# Shaping an antibody Fv against a bacterial DUF2188 protein

An arginine on one strand of the target sits among the histidines and polar loops that make up this binding site. The target is a bacterial DUF2188 domain-containing protein, possibly just one domain of it, and the binder is an antibody Fv. All structures and binding effects described here come from computational prediction, not from experiments.

Target sequence: MTKRSNHHVVPHKDGWAVRRENSDRVSGTYPTQGDAIRGGREISKNQRTELVIHRPNGQIREKDSHGNDPSPPKG

Starting design: VH: QVQLQESGPGLVKPSETLSLTCTVSGGFSSNAYWSWIRQPPGKGLEWIGYILGKDTTIYNPSLKSRVTISVDTSKKQFSLKLSSVTAADTAVYYCARLRTSPEETSKEIWGQGTMVTVSS VL: QSALTQPASVSGSPGQSITISCTGTSSDFGDLDDASWYQQHPGKAPKFMIYDVSKRASGVSNRFSGSKSGNTASLTISGLQAEDEADYYCSSSNSNNRIAFGGGTKLTVL

The predicted pose of the binder on its target:
Amino acid sequence: MTKRSNHHVVPHKDGWAVRRENSDRVSGTYPTQGDAIRGGREISKNQRTELVIHRPNGQIREKDSHGNDPSPPKG
Amino acid sequence: QVQLQESGPGLVKPSETLSLTCTVSGGFSSNAYWSWIRQPPGKGLEWIGYILGKDTTIYNPSLKSRVTISVDTSKKQFSLKLSSVTAADTAVYYCARLRTSPEETSKEIWGQGTMVTVSS
Amino acid sequence: QSALTQPASVSGSPGQSITISCTGTSSDFGDLDDASWYQQHPGKAPKFMIYDVSKRASGVSNRFSGSKSGNTASLTISGLQAEDEADYYCSSSNSNNRIAFGGGTKLTVL
């Protein structure tokens, strides 16, 4: 595949991580989901892919195609 | 079609380590939450923990000091070790696959369960 | 500390609708945005029924529906049938990456 992969915001130990789809290992670790979303949003924006945000039980909270959600800009 | 099967000893002595293996037939994905859940006889479900990929383990805090979940991708297996068992650890143990991809968010696959009794 | 509270039992007659509640008993389980429901017949593994409060799992009858209000999630089963007699568990997760199940509700169809 010459195309970039989606990234996932997933639970990781006592915090959260960004994980490339189909990777065995995380790409970066963060203390909160919000922090992981911000980090993952930069990757997905740069690669023009989706960011898939998980809940702690593995359910999909949201997909973020351009880094828009769940942290919408305020003001 | 993905199927999961628990295997391991049905009887474990107190203070020893309970060790179970879940064998996966079909797809084995790094995107899935490979999970263990237990149910004491006549009681409710208790989540034990899961492994995602090879480096992400999340454990129930009440069991965290005694639990290890690991994966062997070449054998399509993941395992549970629970150390220092007591009679309170007697239960049916289930393995389960949560989520493999966004397209499969509406599915969970559970094994049939295996009874483990902790007794002298 | 109990995480999710369900009634121990509920009952209904064939053709009726019934509702099973699941209440978060601590702030850790907040508004139950990821509430899930499982059905378990005797001797069987739990079956995944409802996720994200109100979405039906693959292959689940539209007689099963989920909802929530505040920190209480509800499973409603319409048109009760004999095969609906089972134990039902809610599940949710919290900010500390803990997953919990409710204590379970035995549904009897009379």

Numbering is sequential along each chain. Binder residues carry VH or VL, and unprefixed residues belong to the target. Initially, CDR-H2 meets that arginine, R19, along with H12 and the loop from D24 to V26. CDR-H1 reaches N22, D24 and H54, while CDR-H3 and the light chain surround the loop from R55 to I60. Each step alters the current lead, the best design so far, beginning with this one.

## VH S30I + VH Y33F

Does VH S30I + VH Y33F make a better binder than the starting design? No, it is predicted to be far poorer. In CDR-H1, VH S30 hydrogen-bonds to D24, while VH Y33 bonds to H54 and rests against P11, H54 and G58. Both changes remove a hydroxyl, but the variant has no reliable pose, so the cause stays uncertain.

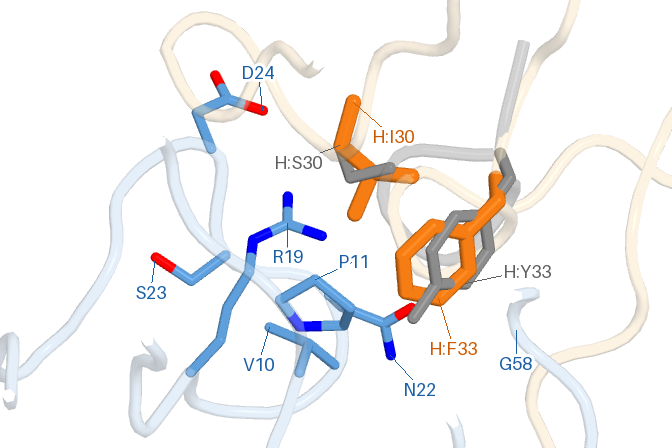
VH Y33F and VH S30I near P11, D24 and G58, with old side chains gray, new ones orange and target residues blue. Only one of the repeated predictions is pictured each time, with dashes for its possible hydrogen bonds; the description keeps to bonds found in a majority of the models.

## VH Y33F + VH K54S

After VH Y33F + VH K54S, is binding more or less avid? Less avid, the prediction suggests. Besides losing the tyrosine hydroxyl, this variant drops the CDR-H2 lysine that forms a salt bridge with D24. Serine cannot supply that charge, although the pose is again too uncertain to trace new contacts.

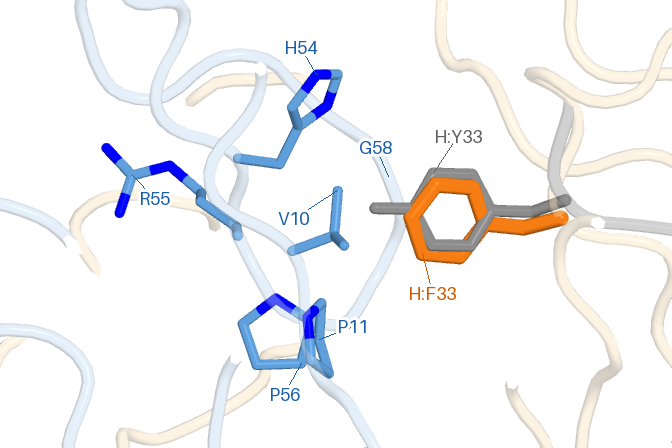
VH Y33F beside P11, H54 and G58.

## VH Y50N + VH R99G + VL N97F

Does VH Y50N + VH R99G + VL N97F increase binding, decrease it or leave it unchanged? Predicted binding decreases. The original side chains hydrogen-bond to the target backbone: VH Y50 at P56, VH R99 at G58 and VL N97 at G15. Losing such anchors could be costly, but no dependable pose emerges to confirm it.

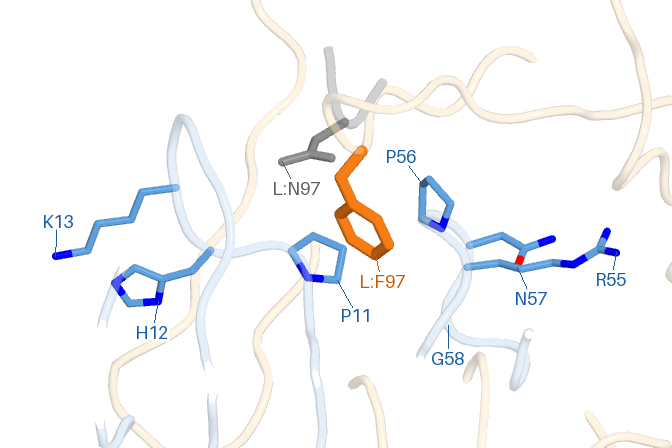
VL N97F near P11, K13 and P56.

## VH L98K + VH T100M

What is the verdict on VH L98K + VH T100M? Favorable: stronger binding is predicted, and this becomes the current lead. In CDR-H3, VH L98 only grazes N57 and VH T100 has no lasting contact. Now the lysine lies along G58 and Q59, and the methionine reaches H8, R19 and H54. Long, flexible side chains seem to fill unused space, outweighing lost contacts such as that of VH Y33 with P11.

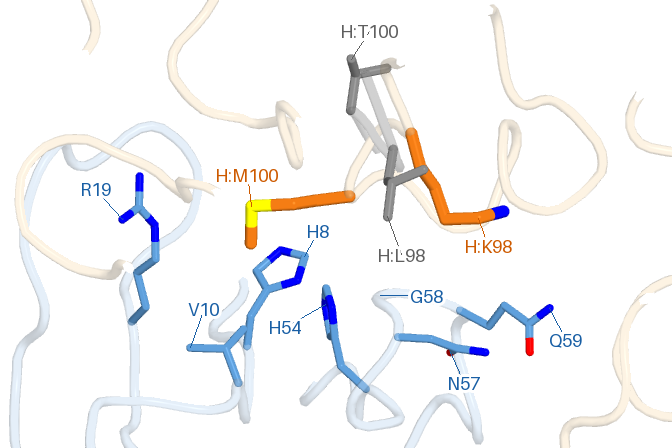
VH T100M and VH L98K among H8, R19, H54, G58 and Q59.

## VH Y50R + VL N94F

Would VH Y50R + VL N94F bind less well than the current lead? No, about as well in the prediction, so the lead stays. The arginine keeps the tyrosine's bond to the P56 backbone and adds one to the N57 backbone, while VL F94 finds no stable partner. Losses elsewhere, including the VH T56 bond to H12, may cancel the gain.

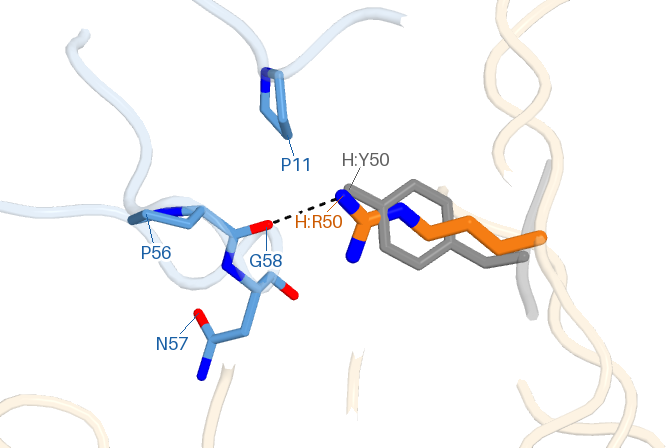
VH Y50R beside P56 and N57.

## VH S30L + VH N31D + VH Y33F

Is VH S30L + VH N31D + VH Y33F an improvement on the current lead? Yes, it is the better binder as modelled, and it takes over as lead. VH L30 leans on D24 without the serine's hydrogen bond. VH D31 turns a glancing contact into packing against E21 and a bond to the N22 backbone. VH F33 still covers H54 and G58, so the hydroxyl is dispensable here, despite the earlier results with Y33F. No single change can claim the gain.

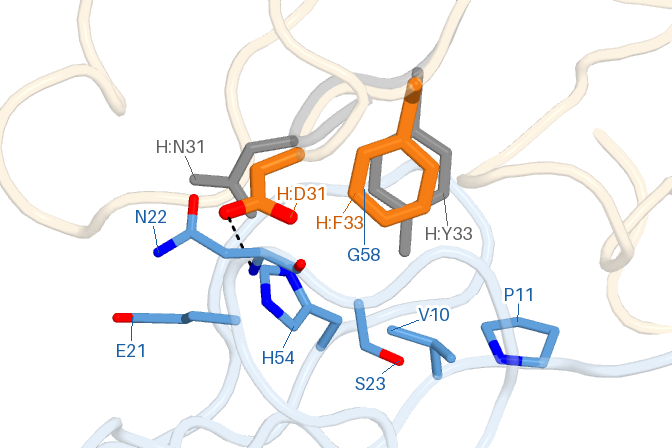
VH Y33F and VH N31D near E21, N22, H54 and G58.

## VH G53R + VH D55A + VH S101G

With VH G53R + VH D55A + VH S101G, does the Fv hold on more or less avidly? Much less avidly, by prediction. The new arginine bonds to the N22 and S23 backbone and pairs with D24. Alanine, however, gives up the aspartate's salt bridge to R19 and its contacts with R25 and V26, and VH L52 also loses R19. VH position 101 skims I60 either way. Releasing R19 probably costs more than the arginine adds.

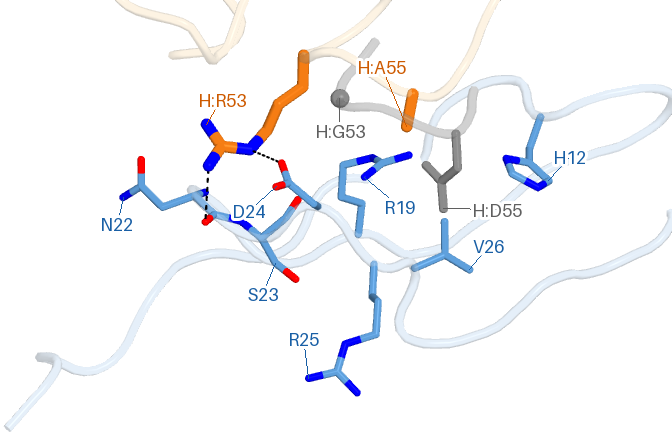
VH G53R and VH D55A near R19, N22, S23 and D24.

## VH K54S + VH S101L

How would you classify the effect of VH K54S + VH S101L? It is a computed decrease in binding. VH S54 hydrogen-bonds to the D24 backbone but lacks the lysine's salt bridge and packing. VH L101 picks up E21, apparently too little to compensate. Both variants containing VH K54S fare worse, hinting that D24 prefers a positive partner.

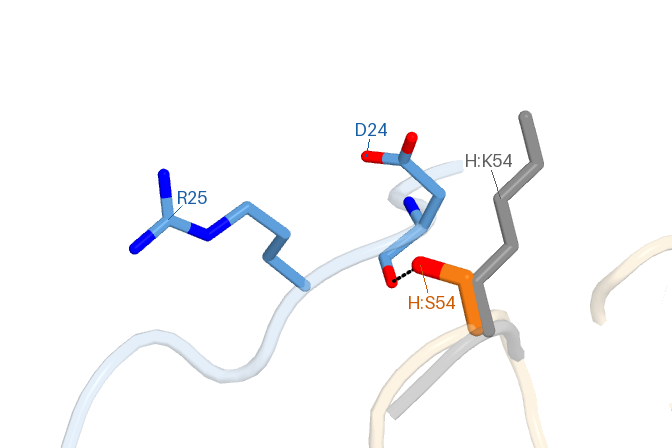
VH K54S beside D24 and R25.

## VH D31S + VH D55V + VL D33Q

What should we make of VH D31S + VH D55V + VL D33Q? It is unfavorable, with much weaker binding expected. VH S31 bonds to N22 but leaves E21, and VL Q33 gains a bond to R55 through its backbone. VH V55 merely brushes D24, abandoning R19, R25 and V26. Removing the acid beside R19 is again a likely culprit.

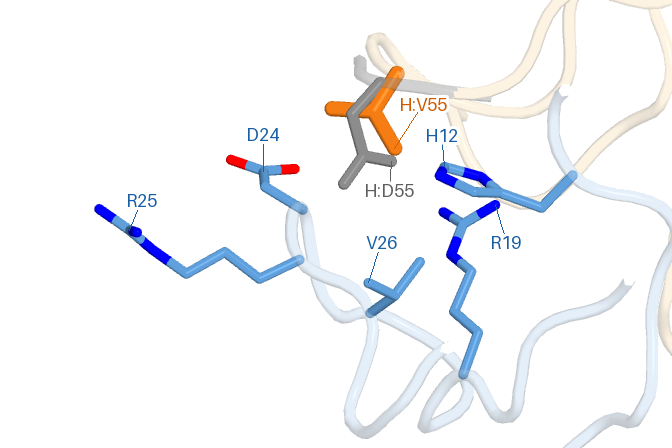
VH D55V near R19, R25 and V26.

## VH F33W + VH T56Q

Would VH F33W + VH T56Q fall short of the current lead? No, predicted binding is about equal, and the lead is unchanged. Tryptophan extends the ring's reach to V10, P11 and N57 and bonds to the P56 backbone. Glutamine keeps the bond to R19, trading the one to H12 for the P11 backbone. Meanwhile, the R19 salt bridge passes from VH D55 to VH D31. These exchanges appear to balance.

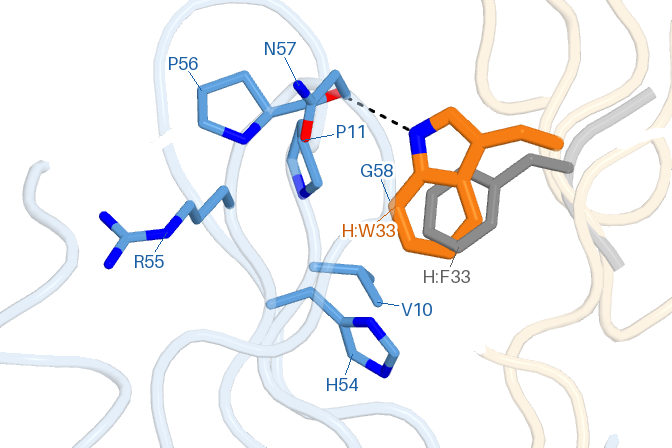
VH F33W among V10, P11, H54 and P56.

## VH D31H + VL N97Y

Does VH D31H + VL N97Y give the better binder? No, the prediction makes it poorer. Histidine settles against H8, E21 and N22 but lacks the aspartate's bond to the N22 backbone. In CDR-L3, the tyrosine loses the asparagine's contact with P56 and finds no consistent replacement. Added bulk seems a poor substitute for either contact.

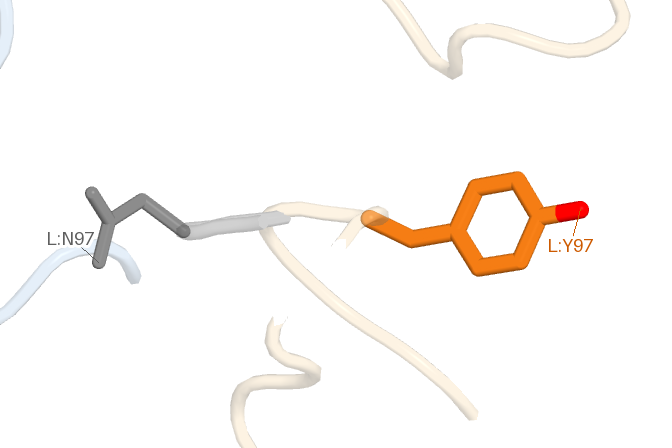
VL N97Y, with the old binder overlaid on the new pose and no target residue near enough to draw.

## VH D31N + VH K98P + VL R98N

Is binding more or less avid after VH D31N + VH K98P + VL R98N? Far less avid in the model, and the pose shifts. VH N31 moves from E21 and N22 to R19 and the R20 backbone, while VH L52 lets go of R19. Proline forfeits the lysine's contact with G58 and may distort CDR-H3. VL position 98 remains marginal to the interface.

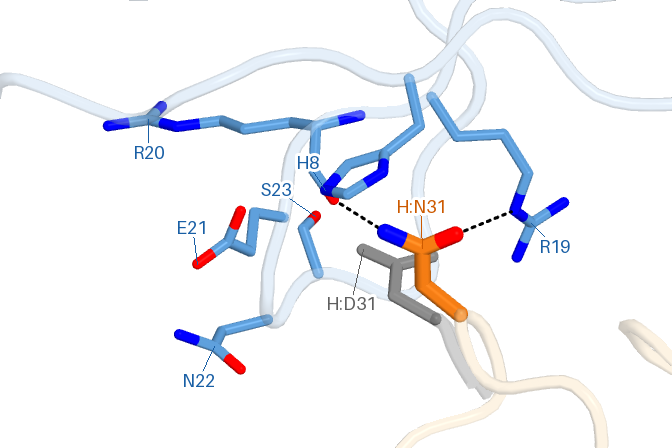
VH D31N near R19, R20 and N22, with the old binder overlaid on the new pose.

## VH Y50W + VH D55L + VL D34E

Does binding rise, fall or hold with VH Y50W + VH D55L + VL D34E? It is predicted to fall. Tryptophan keeps the P56 backbone bond and adds P11, and VL E34 preserves the contacts with R55 and N57. Leucine sits against R19, D24 and R25 but cannot pair with a charge. VH L52 and VH T56 also lose their bonds to R19, and a new salt bridge from VH D31 apparently cannot make up for that.

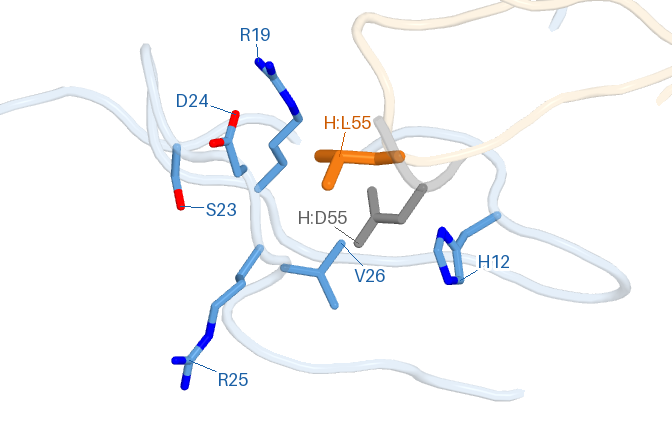
VH D55L beside R19, D24 and R25.

## VH K98T + VH M100S + VL N97Y

Where does VH K98T + VH M100S + VL N97Y leave binding? Much weaker, according to the prediction. This time the tyrosine spreads over P11, P56 and D14 to W16, with hydrogen bonds as well. Yet the shortened CDR-H3 side chains withdraw from G58, H8 and H54, and VH P102 leaves V52. Those CDR-H3 contacts seem to count for more.

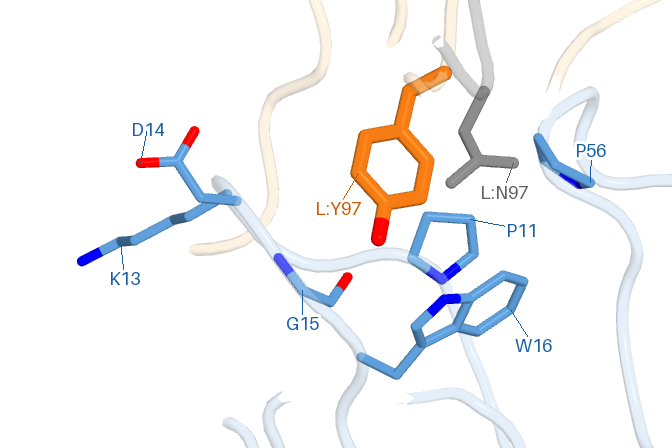
VL N97Y among P11, D14, G15, W16 and P56.

## VH F33Q + VL D33W

Would VH F33Q + VL D33W bind less well than the current lead? Yes, it is expected to bind far less well. Glutamine bonds to the N57 and G58 backbone but surrenders the ring's packing on H54 and G58. VL W33 lies against R55, which the aspartate hardly reached, while VL S36 loses its bond to Q59. The result suggests that H54 is best met by an aromatic ring.

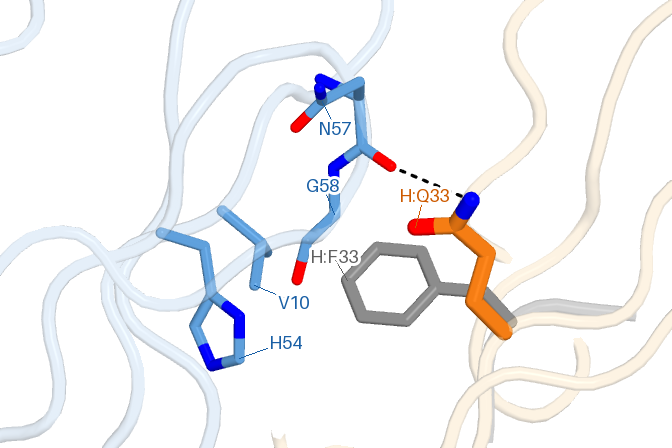
VH F33Q near H54, N57 and G58.

## VH D31S + VH S101V + VL S93R

Does VH D31S + VH S101V + VL S93R outdo the current lead? No, it is modelled as a far poorer binder. VH S31 again bonds to N22 and leaves E21, VH V101 makes only faint contacts, and VL R93 touches P56 as the serine did. Elsewhere, bonds to Q59 are reshuffled and the contact with V52 disappears. These differences do not clearly explain so large a drop.

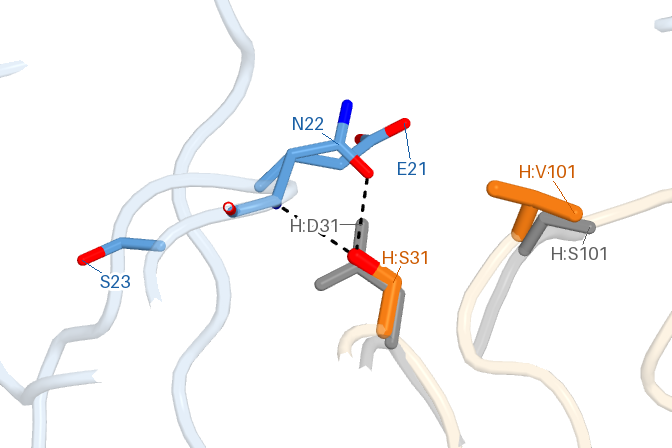
VH D31S and VH S101V near E21, N22 and S23.

## VH T105S + VL D52L

After VH T105S + VL D52L, is the target held more or less avidly? Apparently neither: predicted binding is unchanged, and the lead stays. Serine largely gives up the threonine's contact with I60. In CDR-L2, leucine loses the salt bridge to R55 but nestles against Q59. VL D34 takes over the pairing with R55, which may cushion the loss.

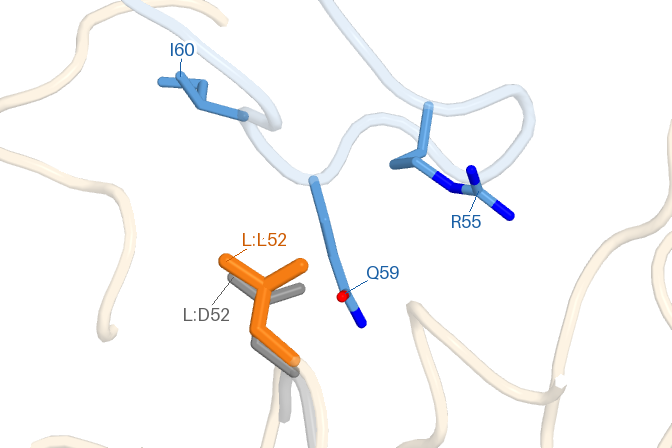
VL D52L beside R55 and Q59.

## VL D34Q + VL S36A

Is binding increased, decreased or unchanged by VL D34Q + VL S36A? Decreased, the model predicts. In CDR-L1, glutamine stays against R55 and gains a backbone bond to Q59, but loses the charge and the bond to N57. Alanine has no hydroxyl to offer Q59, and VL D52 loses its bond there too. This polar loop seems to need those hydrogen-bonding partners.

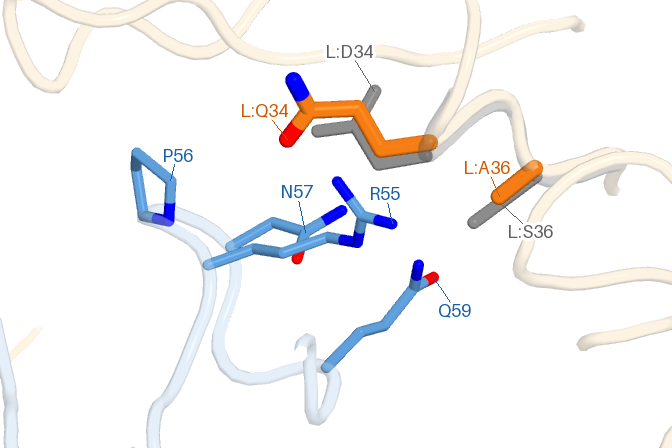
VL D34Q and VL S36A near R55, N57 and Q59.

## What this target wants from a binder

The best design carries VH S30L + VH N31D + VH Y33F + VH L98K + VH T100M. It is predicted to bind far better than the start, with moderate confidence in its interface.

Final design: VH: QVQLQESGPGLVKPSETLSLTCTVSGGFSLDAFWSWIRQPPGKGLEWIGYILGKDTTIYNPSLKSRVTISVDTSKKQFSLKLSSVTAADTAVYYCARKRMSPEETSKEIWGQGTMVTVSS VL: QSALTQPASVSGSPGQSITISCTGTSSDFGDLDDASWYQQHPGKAPKFMIYDVSKRASGVSNRFSGSKSGNTASLTISGLQAEDEADYYCSSSNSNNRIAFGGGTKLTVL

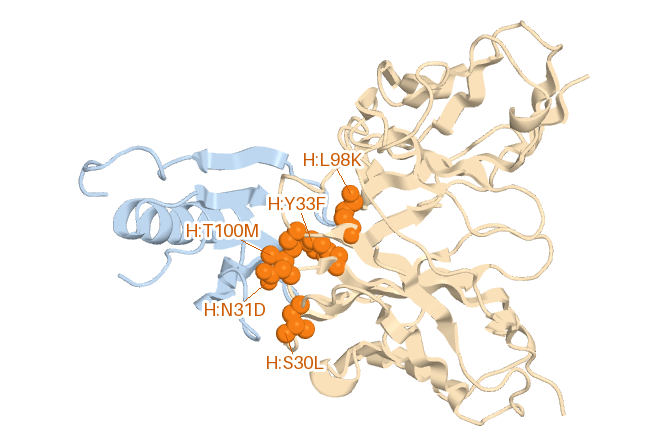
The whole final complex, with the target pale blue, the binder pale orange and side chains that differ from the start as orange spheres.

Because the changes come in groups, each positional preference is an inference. The predictions favor an aromatic ring at VH 33 over H54 and G58, and long side chains in CDR-H3, with VH K98 reaching G58 and VH M100 reaching H8 and H54. In CDR-H2 they favor complementary charges, VH D55 for R19 and VH K54 for D24, with VH L52 and VH T56 supporting R19. Aspartate fares best at VH 31, beside E21 and N22. On the light chain, they favor an acid near R55 and polar partners for N57 and Q59, as VL D34 and VL S36 provide.

The predictions argue against a hydrophobic residue at VH 55, short side chains at VH 98 and VH 100, and losing the ring at VH 33. Extra contacts around the rim do not appear to repay the loss of these central ones.